The binder covers a mostly helical surface of a DUF2564 family protein from Paenibacillus, where a hydrophobic patch of methionine, tyrosine and leucine lies beside a long acidic stretch. The binder is a nanobody, numbered sequentially along its chain, as is the target. All structures and binding effects here are computed predictions, not measurements.

Target: MAKHSETSWKPDKPINQLSNAVDKATNALKQAQSHPSPQLIHQAQNALERAENGVMSAYLTAENQEPFDRLDEQLDLDREKLEQLEPMKGES

Starting design: QLQLVESGGGLVQAGGSLRLSCTASGSAYIMGWFRQGPGKEREFVAVIKVRTGAAYYVDSVKGRFTISRDNAKNTLYLQMNSLKSEDTAVYYCAAKLRREYGFPYWGKGTRVTVSS

Backbone model:
Amino acid sequence: MAKHSETSWKPDKPINQLSNAVDKATNALKQAQSHPSPQLIHQAQNALERAENGVMSAYLTAENQEPFDRLDEQLDLDREKLEQLEPMKGES
Amino acid sequence: QLQLVESGGGLVQAGGSLRLSCTASGSAYIMGWFRQGPGKEREFVAVIKVRTGAAYYVDSVKGRFTISRDNAKNTLYLQMNSLKSEDTAVYYCAAKLRREYGFPYWGKGTRVTVSS
């Protein structure tokens, strides 16, 4: 049985919008990983930047927001993977 | 217990520059600067994610302030250029670790006064 059903008829739009943005960033990164190209890498960069800005804004306006920690952790992983695709990171 | 110590505040003329420093006793997940002007609520100024270096600014300081970090020294900086009288405030360094809510670690603040 679900304890906290997603019946939050409350306007919890920031967390839902952020979750969608993070999902989009992760998907764009996966596409760039599978088929590295300047276009797909730029799309992943843009999507990740948008999601990162949104999550940070939520941290700044809301206290005790545990759900944002999980989203931000996913973005940190995505950022690391994106940096492995970018030539400036890891160049020797 | 993470300890934060700010320095670099002072009196400066409008249009001038000032650099604030914050030395941390250890690593944090997110660090940043907040400020509280006379009779005003404390407001966000700039934050940086320690691991990635990603920085975020309130709109009123974009292009004028730059947050940065020296990871080796656990030191956070705020370079403030083109200062305005509305930048007058006590500036606080703040931080959070992973799985902590809000920003539970704060310095005692450093005062910045921008004169006309």

Initially, binder I30, F44, V47, Y56 and F103 cover the patch at target M56, Y59 and L60, while binder K49, R51 and R98 pair with the acids. Each candidate edits the best design so far, and its edits are dropped unless stated otherwise.

## Candidate 1

How do I30→L and K49→A change affinity? They are predicted to lower it. Binder I30 rests on target M56 and Y59, and binder K49 forms salt bridges with target D72 and D76. Losing that charge may matter, but the variant has no reliable pose.

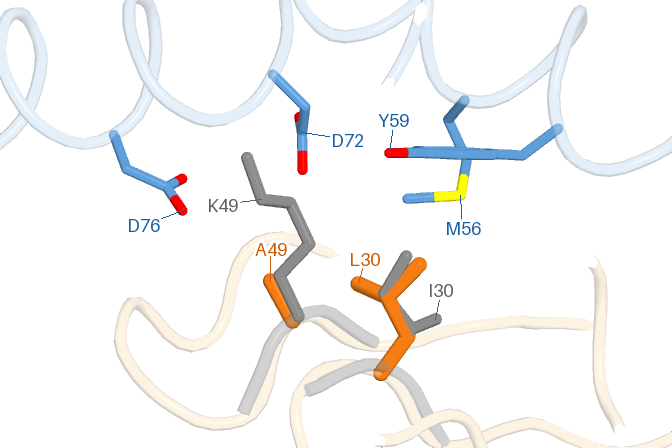
K49→A and I30→L on the earlier pose, with old side chains gray, new ones orange, and target M56, Y59, D72 and D76 blue. These views use one predicted model apiece and draw its polar contacts as dashes; the description keeps to bonds found in a majority of the models.

## Candidate 2

Do Y29→N and E100→Q make a stronger or weaker binder? Neither: predicted binding is about level. Binder position 29 gives up its hydrogen bond to target D72, and binder Q100 only grazes target D69. That bond appears dispensable here.

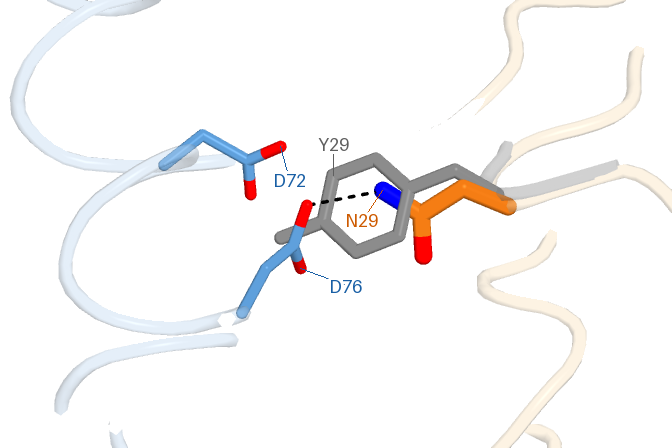
Y29→N on the new pose, near target D72 and D76.

## Candidate 3

Would Y29→W with Y101→N keep, gain or lose binding? The pair is expected to keep it. Binder W29 still lies against target D72, while binder N101 loses tyrosine's packing and hydrogen bond at target E66, with no evident net cost.

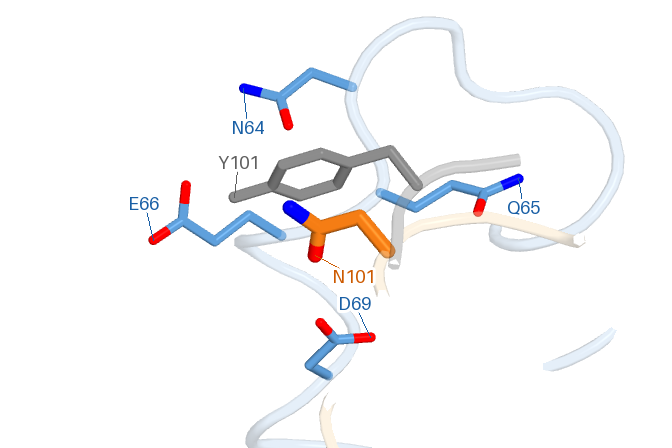
Y101→N near target N64, Q65, E66 and D69.

## Candidate 4

Are R99→H and E100→R worth keeping? No, predicted binding declines. Binder R99 only brushes target D69 and E73, and binder E100 has no stable partner. With the new pose uncertain, contacts do not explain the decline.

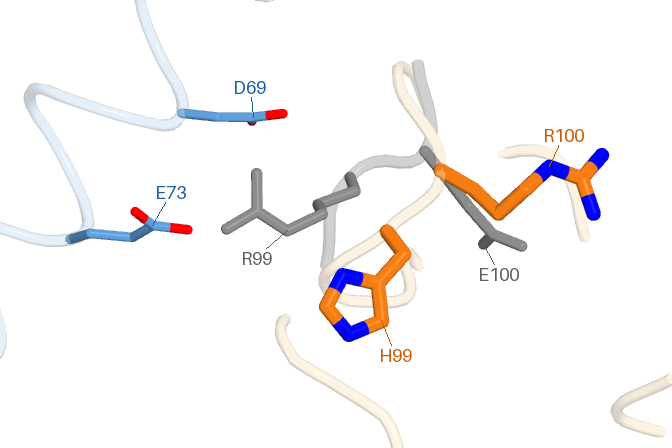
R99→H and E100→R on the earlier pose, near target D69 and E73.

## Candidate 5

Do I30→N and R51→H compromise recognition? No, predicted recognition is about the same. This is surprising, since binder I30 covers the hydrophobic patch and binder R51 pairs with target D76 and E80. The variant cannot be placed reliably, leaving the tolerance unexplained.

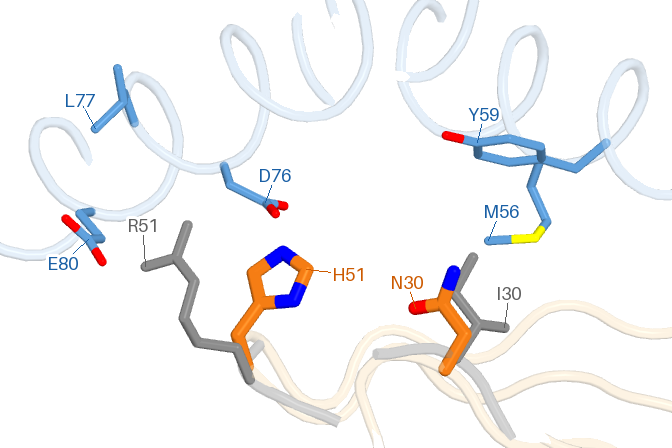
R51→H and I30→N on the earlier pose, near target M56, Y59, D76 and E80.

## Candidate 6

Is it true that T52→D and R99→T strengthen binding? No, modelled binding weakens. Binder T52 leans on target R79, and binder R99 skims target D69 and E73. The new pose is unclear, but a more negative binder may suit this acidic surface less.

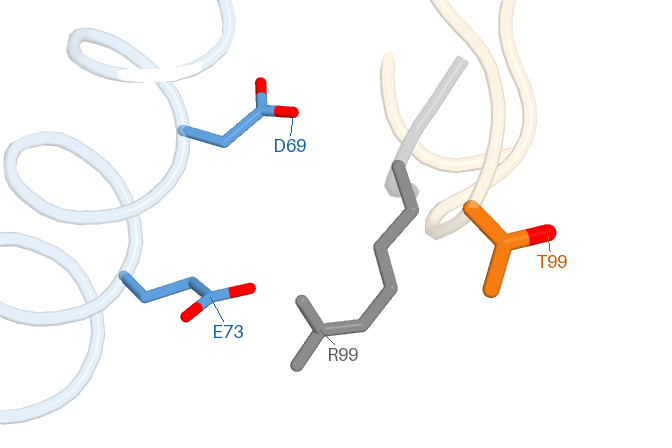
R99→T on the earlier pose, near target D69 and E73.

## Candidate 7

What do Y56→G and R98→K do to affinity? They are predicted to leave it about unchanged. Binder position 56 loses its ring against target E52, N53 and M56, and binder K98 fails to keep arginine's salt bridges to target E73 and D76. Why this costs so little is unclear.

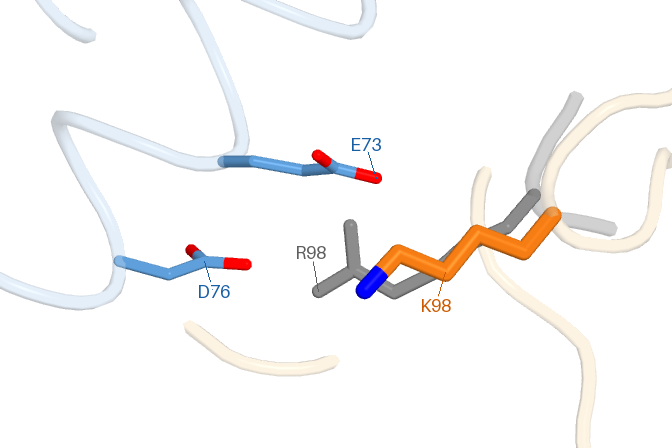
R98→K near target E73 and D76.

## Candidate 8

Is binding stronger or weaker with Y29→I and R98→G? Neither, in the prediction. Both binder positions lose their acidic partners, but the pose shifts: binder K96 hydrogen-bonds to target Q65, and binder Y101 meets target E63, perhaps compensating.

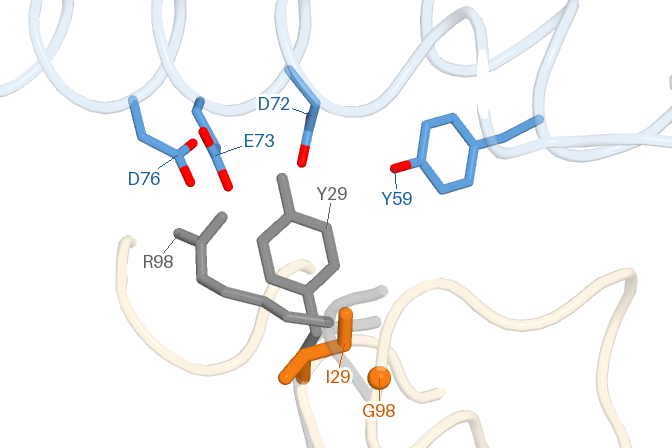
R98→G and Y29→I near target D72, E73 and D76.

## Candidate 9

Should T52→D with Y101→N keep, gain or lose binding? Binding is expected to hold. Binder D52 trades packing on target R79 for like charges nearby at target E52 and E83. Binder N101 hydrogen-bonds to the backbone of target Q65, replacing tyrosine's contacts with target N64 and E66.

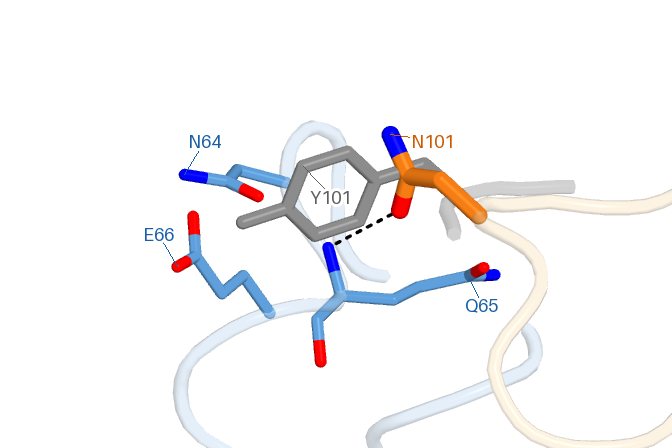
Y101→N near target N64, Q65 and E66.

## Candidate 10

Would K49→R and R98→N be worth adopting? No, computed binding falls. Binder K49 and R98 together engage target D72, E73 and D76. Arginine keeps lysine's charge in a bulkier shape, while asparagine is neutral. Without a dependable pose, neither edit can be singled out.

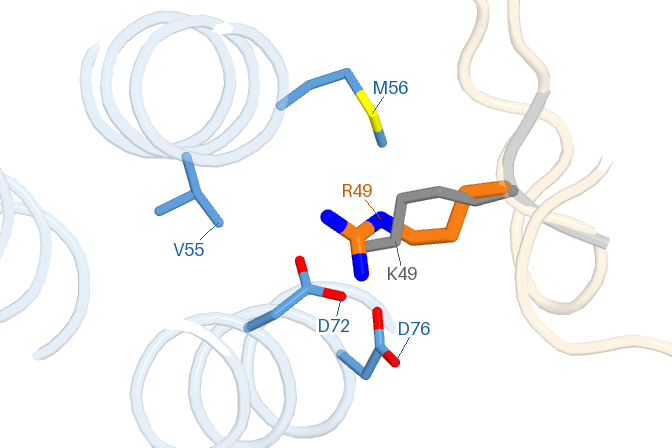
K49→R on the earlier pose, near target M56, D72 and D76.

## Candidate 11

Do R51→D and R98→L impair recognition? Yes, predicted recognition suffers. The edits remove binder arginines that pair with target E73, D76 and E80. Other candidates tolerate losing either one, so the double loss or repulsion of the new aspartate may be responsible, though the pose is unresolved.

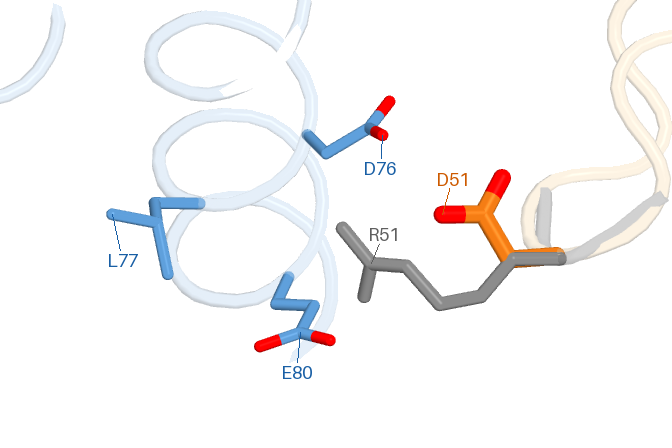
R51→D on the earlier pose, near target D76, L77 and E80.

## Candidate 12

Is it true that T52→D and Y101→S strengthen binding? Yes, predicted binding improves greatly, and both edits carry forward. Binder S101 hydrogen-bonds to target D69 instead of E66. The pose shifts, bringing binder Y29 against target D76 and the backbone of binder G102 into a hydrogen bond with target Y59. Binder D52 leaves target R79 and sits near the like charge of target E52.

Candidate 9 differs only in having asparagine at binder position 101, so serine accounts for the gap between them. Its small size may let the loop settle closer.

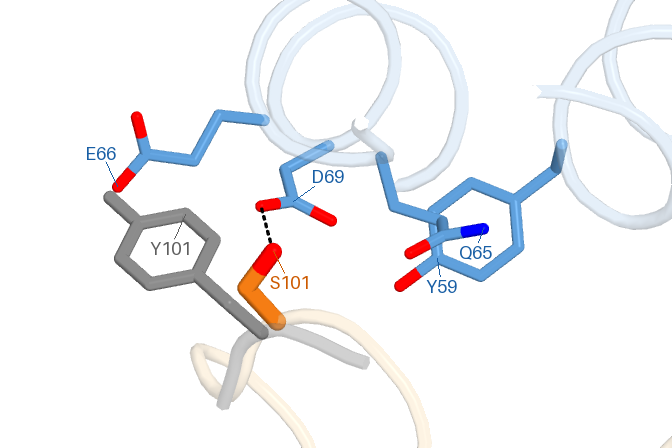
Y101→S on the new pose, near target Y59, Q65, E66 and D69.

## Candidate 13

How do I30→K and D52→T affect affinity? They are predicted to raise it, and both carry forward. Binder K30 exchanges packing on target M56 for salt bridges with target D72 and D76, although binder R98 loses its bridge to the latter. Restoring binder T52 removes a negative charge near target E52. Both edits plausibly improve the charge match, but their shares cannot be separated.

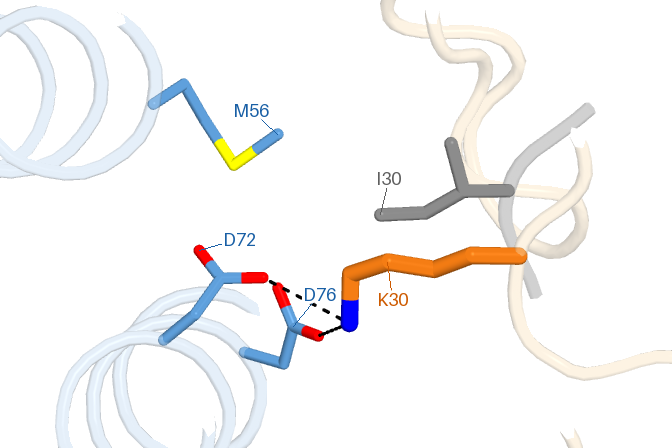
I30→K near target M56, D72 and D76.

## Candidate 14

Is the variant with Y29→R and E100→S stronger or weaker than the best design so far? Far weaker, by prediction. Binder R29 gains a salt bridge to target E80 but loses tyrosine's contacts with target E73 and D76. Binder S100 has no steady partner, and binder K49 lets go of target M56 and D72. Added charge apparently cannot replace these contacts.

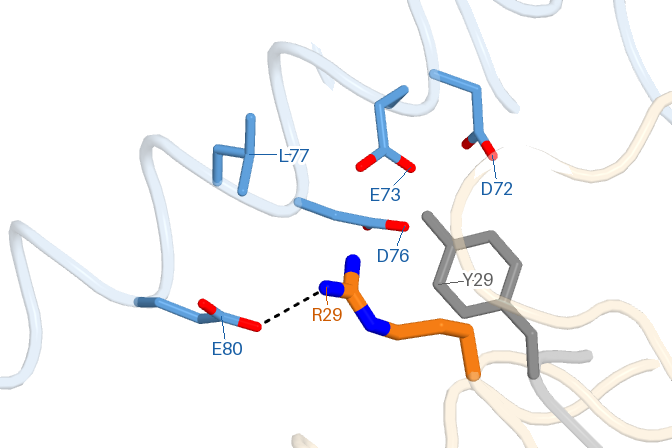
Y29→R near target E73, D76 and E80.

## Candidate 15

Will K49→N with K96→H keep, gain or lose binding? A large loss is expected. Binder K49 pairs with target D72 and D76, and binder K96 with target D69. Shorter, largely neutral side chains probably cannot sustain those salt bridges, though no trustworthy pose emerges.

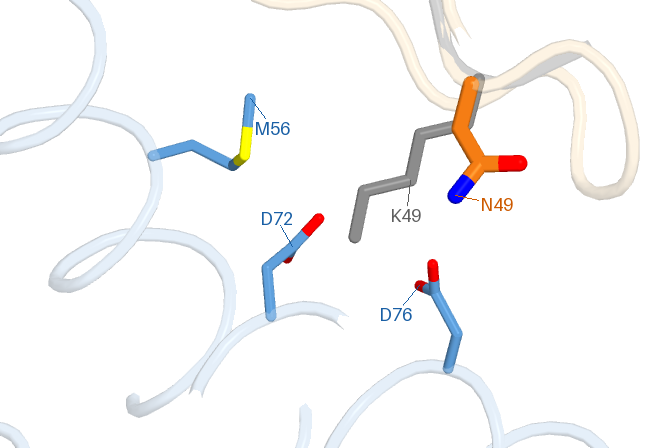
K49→N on the earlier pose, near target M56, D72 and D76.

## Candidate 16

Are R51→W and K96→R worth retaining? No, predicted binding drops sharply. Binder R96 keeps target D69 and adds target Y59 and D72, but binder W51 loses the salt bridges to target E80 and E83. The pose shifts and binder Y29 loses contacts too, so the losses seem to outweigh the gains.

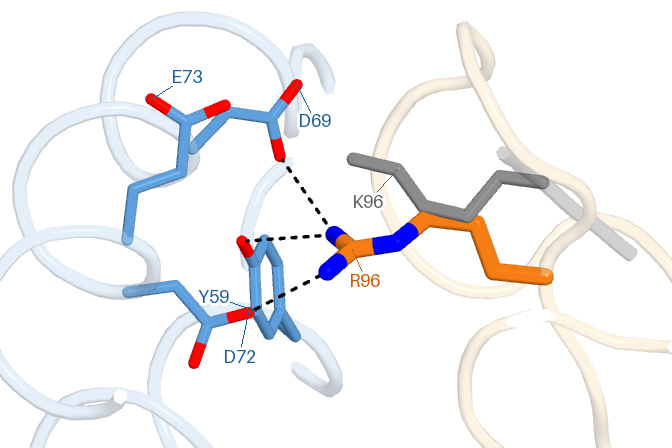
K96→R near target Y59, D69 and D72.

## Candidate 17

Do Y56→H and F103→G compromise recognition? Yes, severely in the prediction. Binder Y56 rests on target M56, and binder F103 on target Y59. Shrinking one ring and deleting the other may uncover the hydrophobic patch, but the new pose is uncertain.

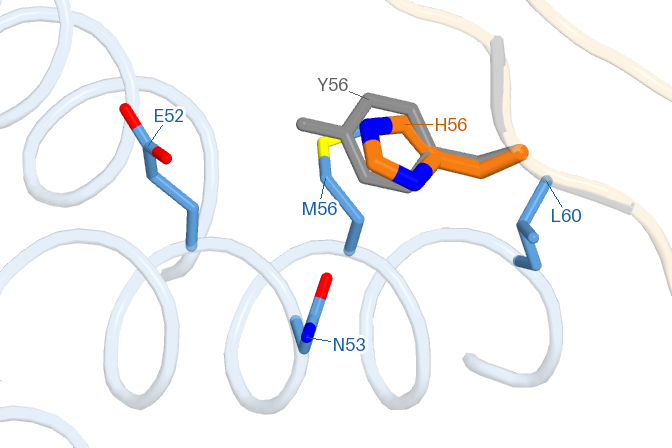
Y56→H on the earlier pose, near target E52, N53, M56 and L60.

## Candidate 18

Is it true that R51→G and E100→R strengthen binding? No, modelled binding is much weaker. Binder G51 cannot pair with target E80 and E83, and binder R100 finds no steady partner. The pose shifts, pulling binder F44 off target Y59 and L60. Where a charge sits appears to matter.

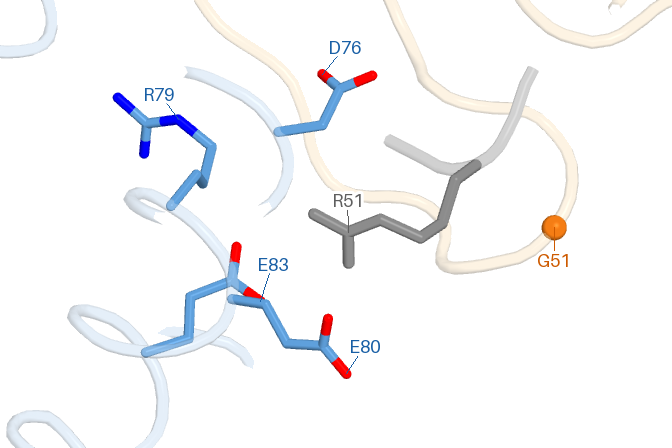
R51→G near target D76, R79, E80 and E83.

## What the predictions favor

The best design overall is candidate 13: QLQLVESGGGLVQAGGSLRLSCTASGSAYKMGWFRQGPGKEREFVAVIKVRTGAAYYVDSVKGRFTISRDNAKNTLYLQMNSLKSEDTAVYYCAAKLRRESGFPYWGKGTRVTVSS

It differs from the start by I30→K and Y101→S and is predicted to bind far better, with moderate confidence in its interface.

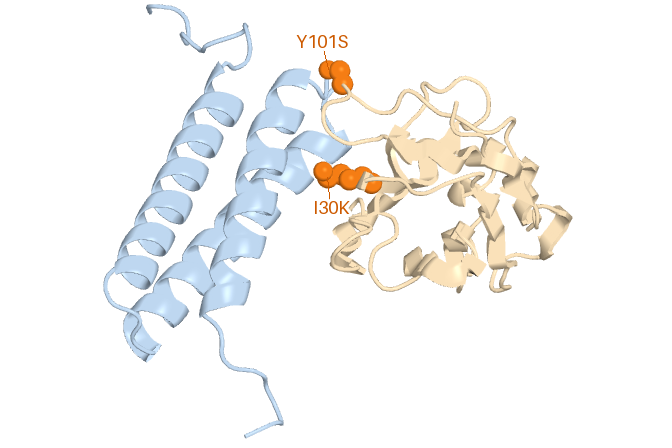
The final complex, with the target pale blue, the binder pale orange, and I30→K and Y101→S as orange spheres.

The predictions favor positive side chains placed along the acidic stretch: binder K30 and K49 at target D72 and D76, binder K96 at target D69, and binder R51 at target E80 and E83. They also favor tyrosine at binder position 29, against target E73 and D76, and a small serine at binder position 101. Aromatic and hydrophobic side chains at binder F44, V47, Y56 and F103 cover target M56, Y59 and L60.

Because the edits come in pairs, most individual roles are inferred. With that caution, the predictions argue against stripping charge from binder positions 49, 51 and 96, shrinking the rings at 56 and 103 together, or adding arginine at 29 or 100 simply because the target is acidic.